The target is the NTP pyrophosphohydrolase MazG-like domain-containing protein.

Target sequence: MHLKFKHLLEISAKLRAEGGCPWDREQTLETMRPLVLNEAQELSEAIEHARSAPTKKNIENIEEEIGDVLFCLIMISQIAREKGHFDIGTVLEKNARKLISRHTWVFGDDKAETAEEALALWKKNKQKEK

Starting binder sequence: HNHNGNYANLSPEEIRLLRKFIRRVRRFMRILKRMIREAERAGDRERAERLKRLYRVSRDYYRRLREMLREAEQ

Backbone model:
């Protein structure tokens, strides 16, 4: 798994490098906005199609659409890296820290036996983050 | 007929992926036209020109994908 994710990062970098794909090389953070929205919509539709008709083909289409959304997110991170804003590593690290800090009944010493108790803790923990 | 390098007989799966890419690029071009109009209304000439260049690149890419599909379906 780790090596396959790294490979996708390398592909996105190669597509934008000199000699890569002219279309990918011209993308900006602004123009990636409609691209990622389109792929998210196609994933949403794939999930509904599999719900209504759970064939092997429809399930496999969800897998394909997940890959397309991932590629858009990786490309956005690649463009941001080129501009000196951030990279995929800091995106992953910050999100993981946020999830851990908010779920203290999973990763800490708090207790939550109901969804209402978990939500209350989640809100409390979010407010502590300033 | 496989004379110009990158086109060959495409599998049914490859044809499906090609149709998907064509639809993706066409939708993107429609959105680009809206973004160009918005940049022009805002007087942002540099942004408008960057978006127009991407529109032309996208249009050329779309045409090549359509040609590949047409040849694959013959």
């Amino acid at each position: 798994m780790h090596l396959k994710f790294k490979h996708l990062l390398e592909i996105s970098a190669k597509l934008r490098a000199e000699g890569g794909c002219p279309w990918d090389r011209e993308q900006t953070l602004e123009t990636m906005r409609p691209l990622v929205l389109n792929e998210a919509q196609e994933l949403s539709e794939a999930i509904e199609h599999a719900r209504s008709a759970p064939t092997k083909k429809n399930i496999e289409n969800i897998e394909e659409e997940i890959g397309d959304v991932l590629f858009c997110l990786i490309m956005i991170s690649q463009i941001a890296r080129e501009k000196g804003h951030f990279d995929i590593g800091t995106v992953l690290e910050k999100n993981a820290r946020k999830l851990i800090s908010r779920h203290t009944w999973v990763f800490g010493d708090d207790k939550a036996e109901t969804a209402e108790e978990a939500l209350a803790l989640w809100k409390k923990n979010k407010q502590k983050e300033k | 007929h496989n004379h110009n390098g990158n086109y060959a007989n495409l599998s049914p799966e490859e044809i499906r992926l090609l149709r998907k890419f064509i639809r993706r690029v066409r939708r993107f071009m429609r959105i680009l036209k809206r973004m160009i109009r918005e940049a022009e209304r805002a007087g942002d000439r540099e942004r408008a020109e960057r978006l127009k260049r991407l529109y032309r690149v996208s249009r050329d890419y779309y045409r090549r994908l359509r040609e590949m599909l047409r040849e694959a379906e013959q």

All structures and binding effects described here are computed predictions, not measurements.

## Trial 1

Q: F28L trades an aromatic ring in the binder's first helix for a smaller, branched hydrophobic side chain. How does it compare with the starting design?

A: It ranks lower, so the start remains the running best. Neither design has a reliably modelled position on the target, so no contact explains the drop. Since leucine is also hydrophobic, the ring's size or shape may matter.

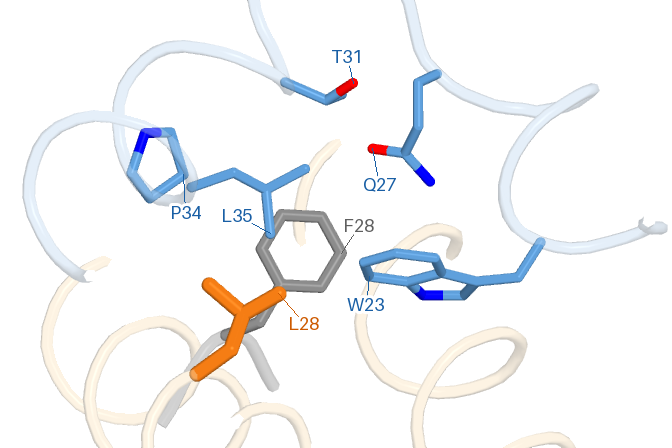
F28L is shown with target W23, Q27, T31, P34 and L35, with the old side chain gray, the new one orange and the target's residues blue. Throughout, dashed lines are the polar contacts of just the one model drawn; the discussion ignores those that don't recur across predictions.

## Trial 2

Q: What happens when M35E puts a negative charge further along the binder's first helix?

A: Predicted affinity is lower, and M35 stays. The binder's placement is uncertain before and after, so the cause could be either the added charge or the loss of methionine's flexible, nonpolar chain.

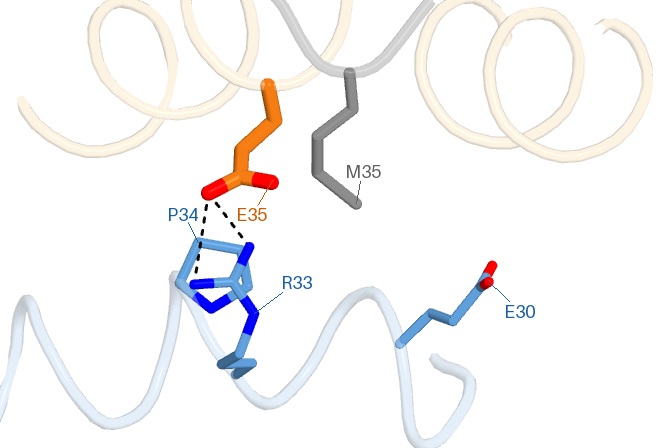
M35E is shown with target E30, R33 and P34.

## Trial 3

Q: How does the binder fare with R24K and F28E in its first helix and R47Y in its second?

A: The set is predicted to diminish binding and is dropped. R24K keeps a positive charge, R47Y removes one, and F28E turns a hydrophobic ring into an acid. Trial 1 makes F28E a suspect, but no dependable contacts help apportion the loss.

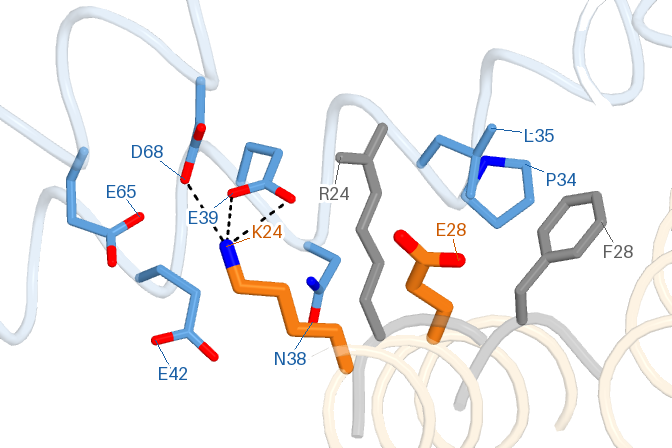
R24K and F28E appear with target P34, L35, N38, E39, E42, E65 and D68.

## Trial 4

Q: E13M, F28L and M35Q all fall in the binder's first helix. What is their joint effect?

A: The variant ranks below the start. It loses an acid at 13, the ring at 28 and a nonpolar chain at 35, and its docking stays unresolved. F28L is unfavorable alone and could account for the result.

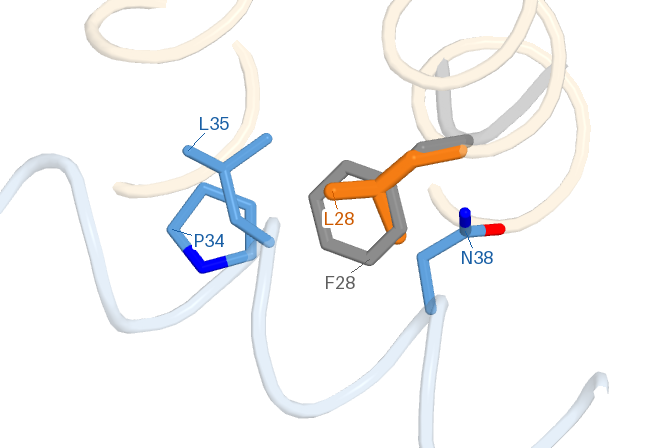
F28L is shown with target P34, L35 and N38, with the old binder laid onto the new pose.

## Trial 5

Q: What does R16P, near the beginning of the binder's first helix, do?

A: Predicted affinity is about the same, and the change is not kept. Proline removes a positive charge and usually disturbs a helix, though less so near its start. With neither design placed reliably, this says little about what R16 can contribute.

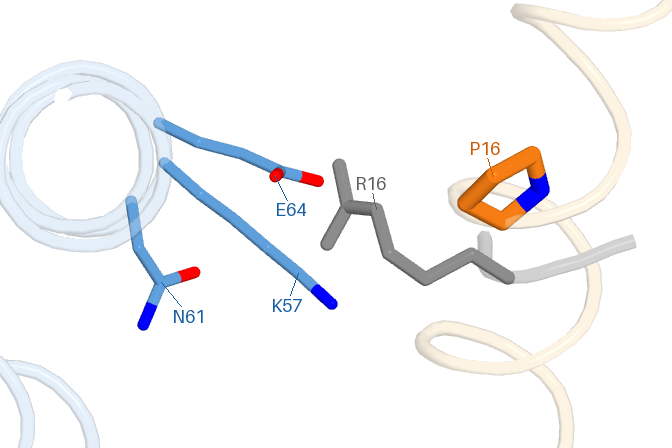
R16P appears with target K57, N61 and E64.

## Trial 6

Q: L32Q replaces a hydrophobic side chain in the binder's first helix with a polar amide. How does it rank?

A: It ranks lower, and L32 is retained. Leucine may support packing within the binder or against the target, but the modelled complexes are too uncertain to say which.

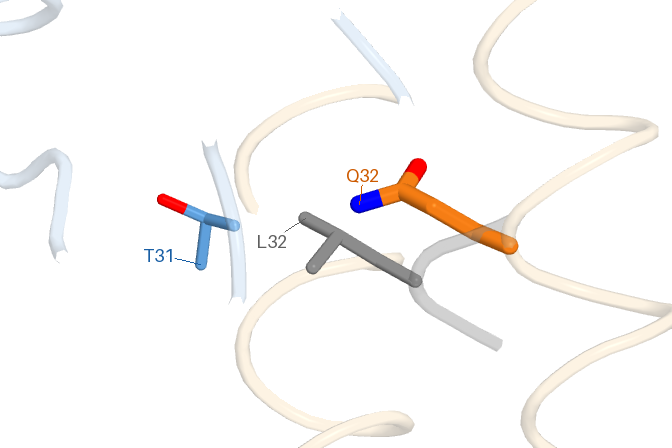
L32Q is shown with target T31.

## Trial 7

Q: What follows from R16L and R27I in the binder's first helix, together with R53P in its second?

A: Predicted affinity is lower, so all three arginines stay. Losing positive charge and placing proline inside a helix are both plausible costs. The trial cannot separate them and yields no trustworthy contacts.

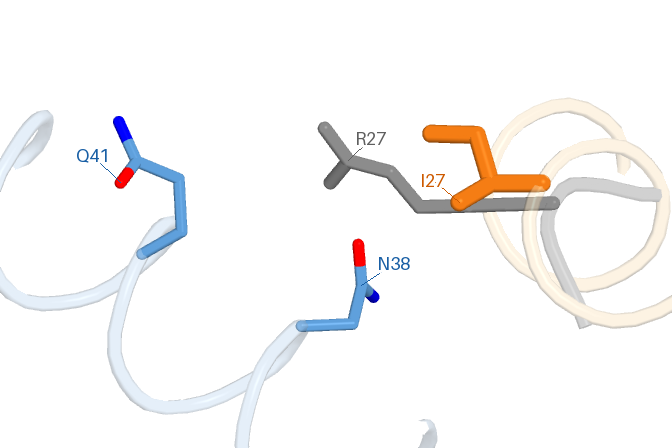
R27I appears with target N38 and Q41.

## Trial 8

Q: M35H in the binder's first helix, with L51Y and L54F in its second, brings in three aromatic rings. What is the result?

A: Together they are predicted to diminish binding, and none is kept. Rigid rings may fit poorly where methionine and leucine sit, though the binding geometry is too doubtful to confirm this.

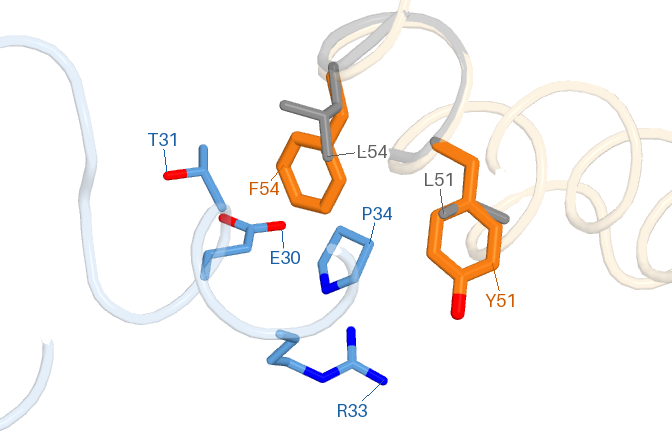
L54F and L51Y are shown with target E30, T31, R33 and P34, with the old binder laid onto the new pose.

## Trial 9

Q: E13R reverses a charge early in the binder's first helix. How does predicted affinity respond?

A: It is essentially unchanged, and the start remains the running best. The contacts of E13 cannot be assigned in the starting design, and R13 forms no persistent contact with the target, which is consistent with a neutral result.

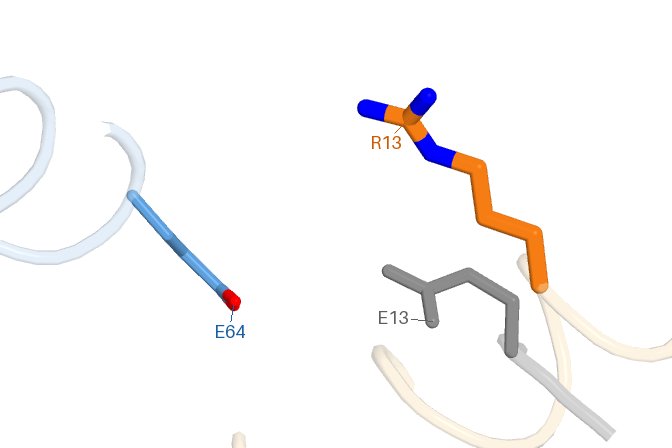
E13R appears with target E64.

## Trial 10

Q: F28S puts a small, polar side chain in the binder's first helix. Where does it rank?

A: It ranks lower and is discarded. No contacts can be trusted here, but leucine and serine have now each fallen short of phenylalanine as single changes. This suggests that position 28 favors a large hydrophobic ring.

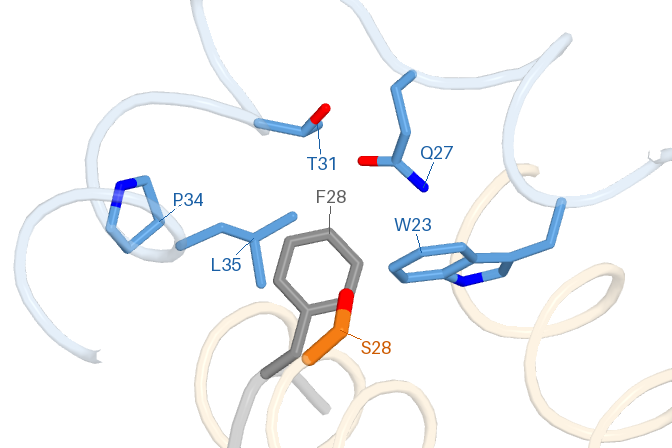
F28S is shown with target W23, Q27, T31, P34 and L35.

## Trial 11

Q: What comes of combining F21R and M35Q in the binder's first helix with E67R in its second?

A: The variant ranks about level with the start and is not adopted. The binder becomes more positive and less hydrophobic, still without a well-defined place on the target. The changes may each matter little, or their effects may cancel.

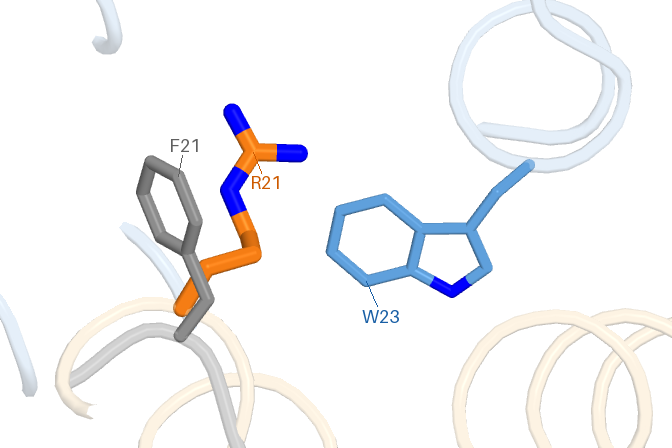
F21R appears with target W23.

## Trial 12

Q: How do R27D in the binder's first helix and R47E and L51P in its second affect the design?

A: Predicted affinity is lower, and the set is dropped. Two positive side chains turn negative, and proline removes a backbone hydrogen bond donor from a helix. Either could be costly, but the uncertain docking singles out neither.

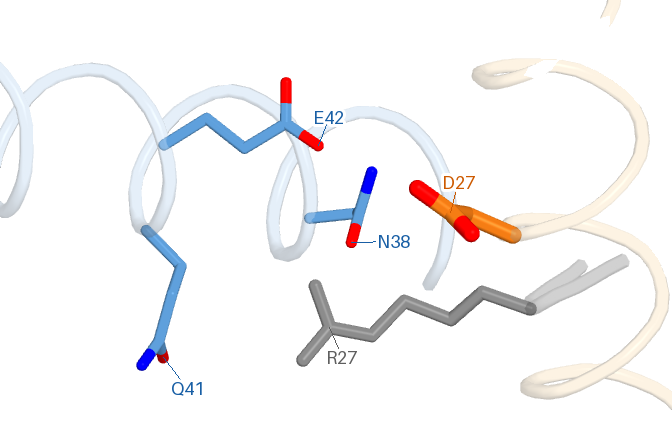
R27D is shown with target N38, Q41 and E42.

## Trial 13

Q: M35N places a short amide in the binder's first helix. What does it do alone?

A: It is predicted to diminish binding, so M35 stays. Contacts again offer no explanation. Neutral asparagine and charged glutamate both rank lower, which points to methionine's long nonpolar chain, although M35Q is tolerated alongside the other changes of trial 11.

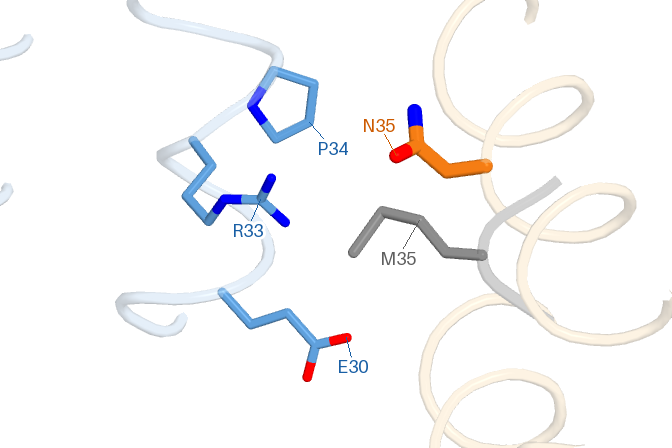
M35N appears with target E30, R33 and P34.

## Trial 14

Q: What is the effect of K20E, a positive-to-negative swap in the binder's first helix?

A: The design ranks lower, leaving the start as the running best. Repulsion from acidic target residues is a reasonable guess, but neither complex is modelled well enough to establish it.

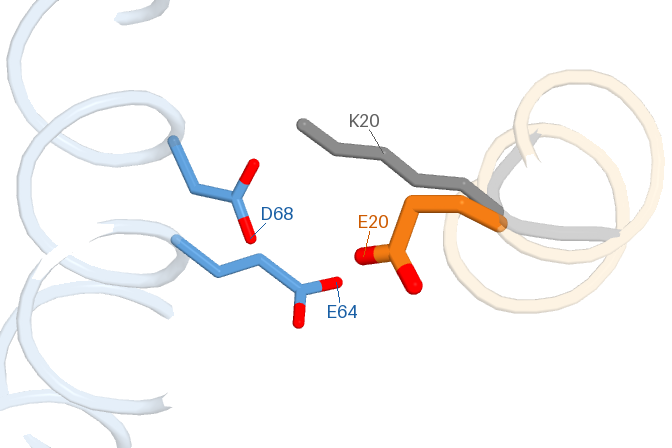
K20E is shown with target E64 and D68, with the old binder laid onto the new pose.

## Trial 15

Q: I31V shortens a branched side chain in the binder's first helix by one carbon. How does it fare?

A: Predicted affinity is far higher, and the I31V design becomes the running best. With I31 the binder has no dependable placement. Now it has one, with V31 resting against target P34.

Proline's ring offers a small nonpolar surface that suits a compact hydrophobic partner. Valine may let the helix settle where isoleucine's extra carbon gets in the way, though there is no reliable earlier structure in which to check for a clash.

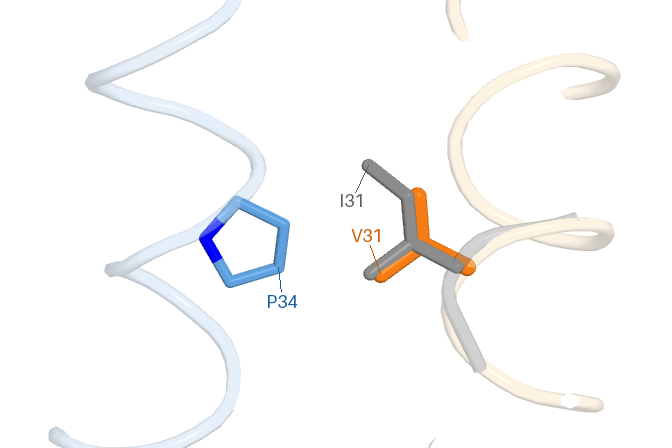
I31V appears with target P34.

## Trial 16

Q: With V31 in place, what do K20N, R24T and F28V in the binder's first helix do?

A: They are predicted to diminish binding sharply and are discarded. In the running best, K20 forms salt bridges with target E64, E65 and D68. R24 lies against target E39 and pairs with the charges of E39, E42, E65 and D68. F28 nestles among target W23, Q27, T31, P34 and L35.

The variant can no longer be placed with confidence. Asparagine and threonine lack the charge and reach for those salt bridges, and valine covers much less surface than phenylalanine. These likely costs agree with the earlier single changes at 20 and 28, but their separate shares are unknown.

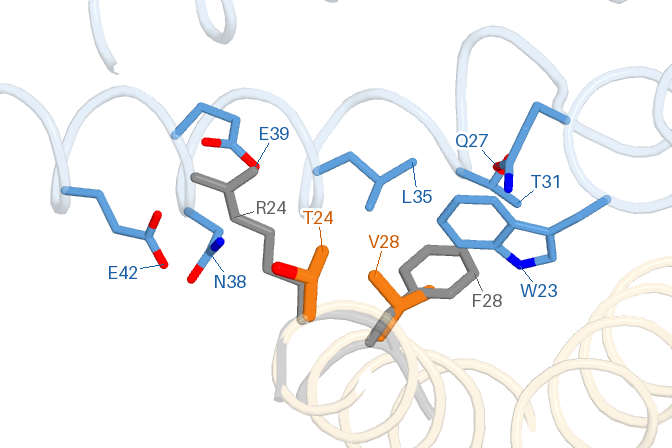
R24T and F28V are shown with target W23, Q27, T31, L35, N38, E39 and E42, with the variant laid onto the earlier design's pose.

## Trial 17

Q: R16N puts a short, neutral side chain early in the binder's first helix. How does it compare with the running best?

A: It ranks far lower, and R16 is kept. The arginine forms a salt bridge with target E64, whereas with asparagine the whole binder's placement becomes uncertain. That charge pair probably helps anchor this end of the helix. R16P also removes the charge, with little effect in trial 5, but that design may have no settled interface to lose.

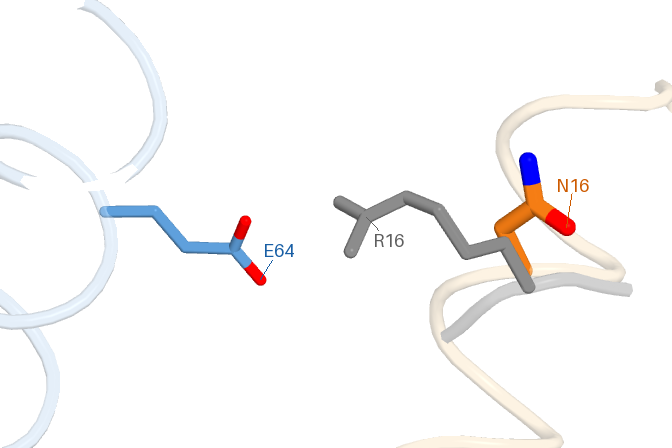
R16N appears with target E64.

## Trial 18

Q: L54N exchanges a hydrophobic side chain in the binder's second helix for a small amide. What happens?

A: The change is predicted to boost binding greatly, and it joins I31V in the running best. L54 lies against target E26, Q27 and T31. N54 keeps the contact with E26, gives up T31 and makes a hydrogen bond to Q27.

These target residues are all polar. An amide probably suits them because it supplies a hydrogen-bonding partner where leucine only covers them. The lower rank of trial 8, which includes L54F, is compatible with this reading without testing it separately.

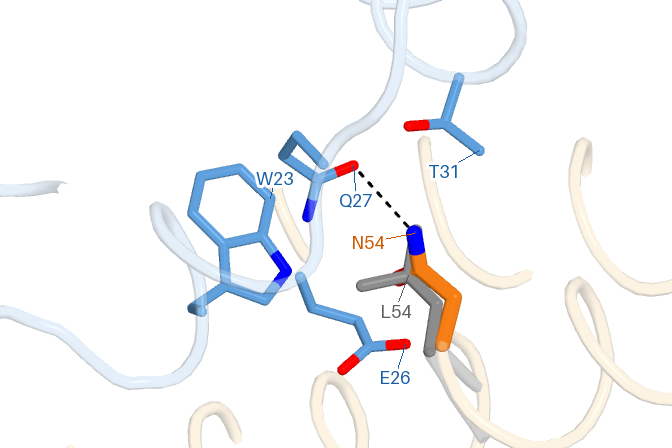
L54N is shown with target W23, E26, Q27 and T31.

## Trial 19

Q: What results from A8S in a binder loop, F21Q in the first helix and Y62L in the second?

A: Predicted affinity is higher, and all three changes are carried forward. Binder positions 8 and 62 have no lasting contact with the target before or after. F21 presses against target W23, while Q21 only grazes it. Elsewhere, binder R24 loses its packing against target E39 and its salt bridges to E42 and E65.

These are losses, so the contacts do not explain the gain. An effect on the binder's own shape or stability is possible, and no single change can take the credit.

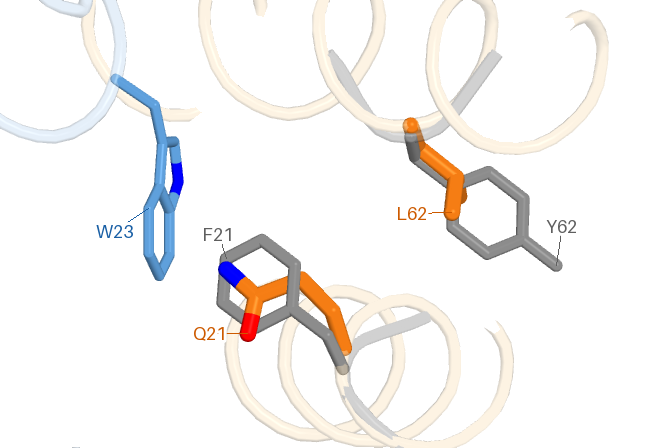
F21Q and Y62L appear with target W23.

## The resulting design and what the target favors

The best design overall comes from trial 19 and carries A8S, F21Q, I31V, L54N and Y62L. It ranks far higher than the start, and its interface is predicted with confidence.

Final binder sequence: HNHNGNYSNLSPEEIRLLRKQIRRVRRFMRVLKRMIREAERAGDRERAERLKRNYRVSRDYLRRLREMLREAEQ

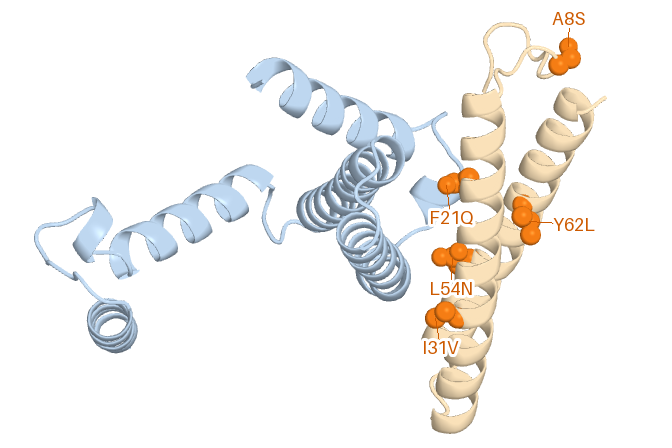
The whole final complex is shown with the target pale blue, the binder pale orange and the side chains that differ from the start as orange spheres.

The predictions favor long, positive side chains along the binder's first helix, facing the target's acids. R16 pairs with target E64, K20 with E64, E65 and D68, and R24 with E39 and D68. Binder R27 adds a hydrogen bond to target N38. Binder E13 sits near the like charge of target E64, although reversing it in the starting design makes little difference.

Further along that helix, the predictions favor hydrophobic side chains of particular sizes. Position 28 suits a large ring that spans target W23, Q27, T31, P34 and L35. Position 31 suits a compact valine against target P34, and position 35 a methionine alongside target E30. Binder V25 also leans on target W23.

On the second helix, the favored residue at 54 is a small amide that hydrogen-bonds to target Q27. Around it, binder R47 and R53 form salt bridges with target E30 and E26, respectively. Binder V57 rests on target P22 and E26, binder S58 hydrogen-bonds to target W23, and binder Y61 lies against target C21 and W23. None of these surrounding positions is tested alone.

The predictions argue against removing the positive charge at 16 once the interface is settled, reversing it at 20, shrinking F28, or making L32 or M35 polar. They also disfavor the bulkier isoleucine at 31 and a nonpolar leucine at 54.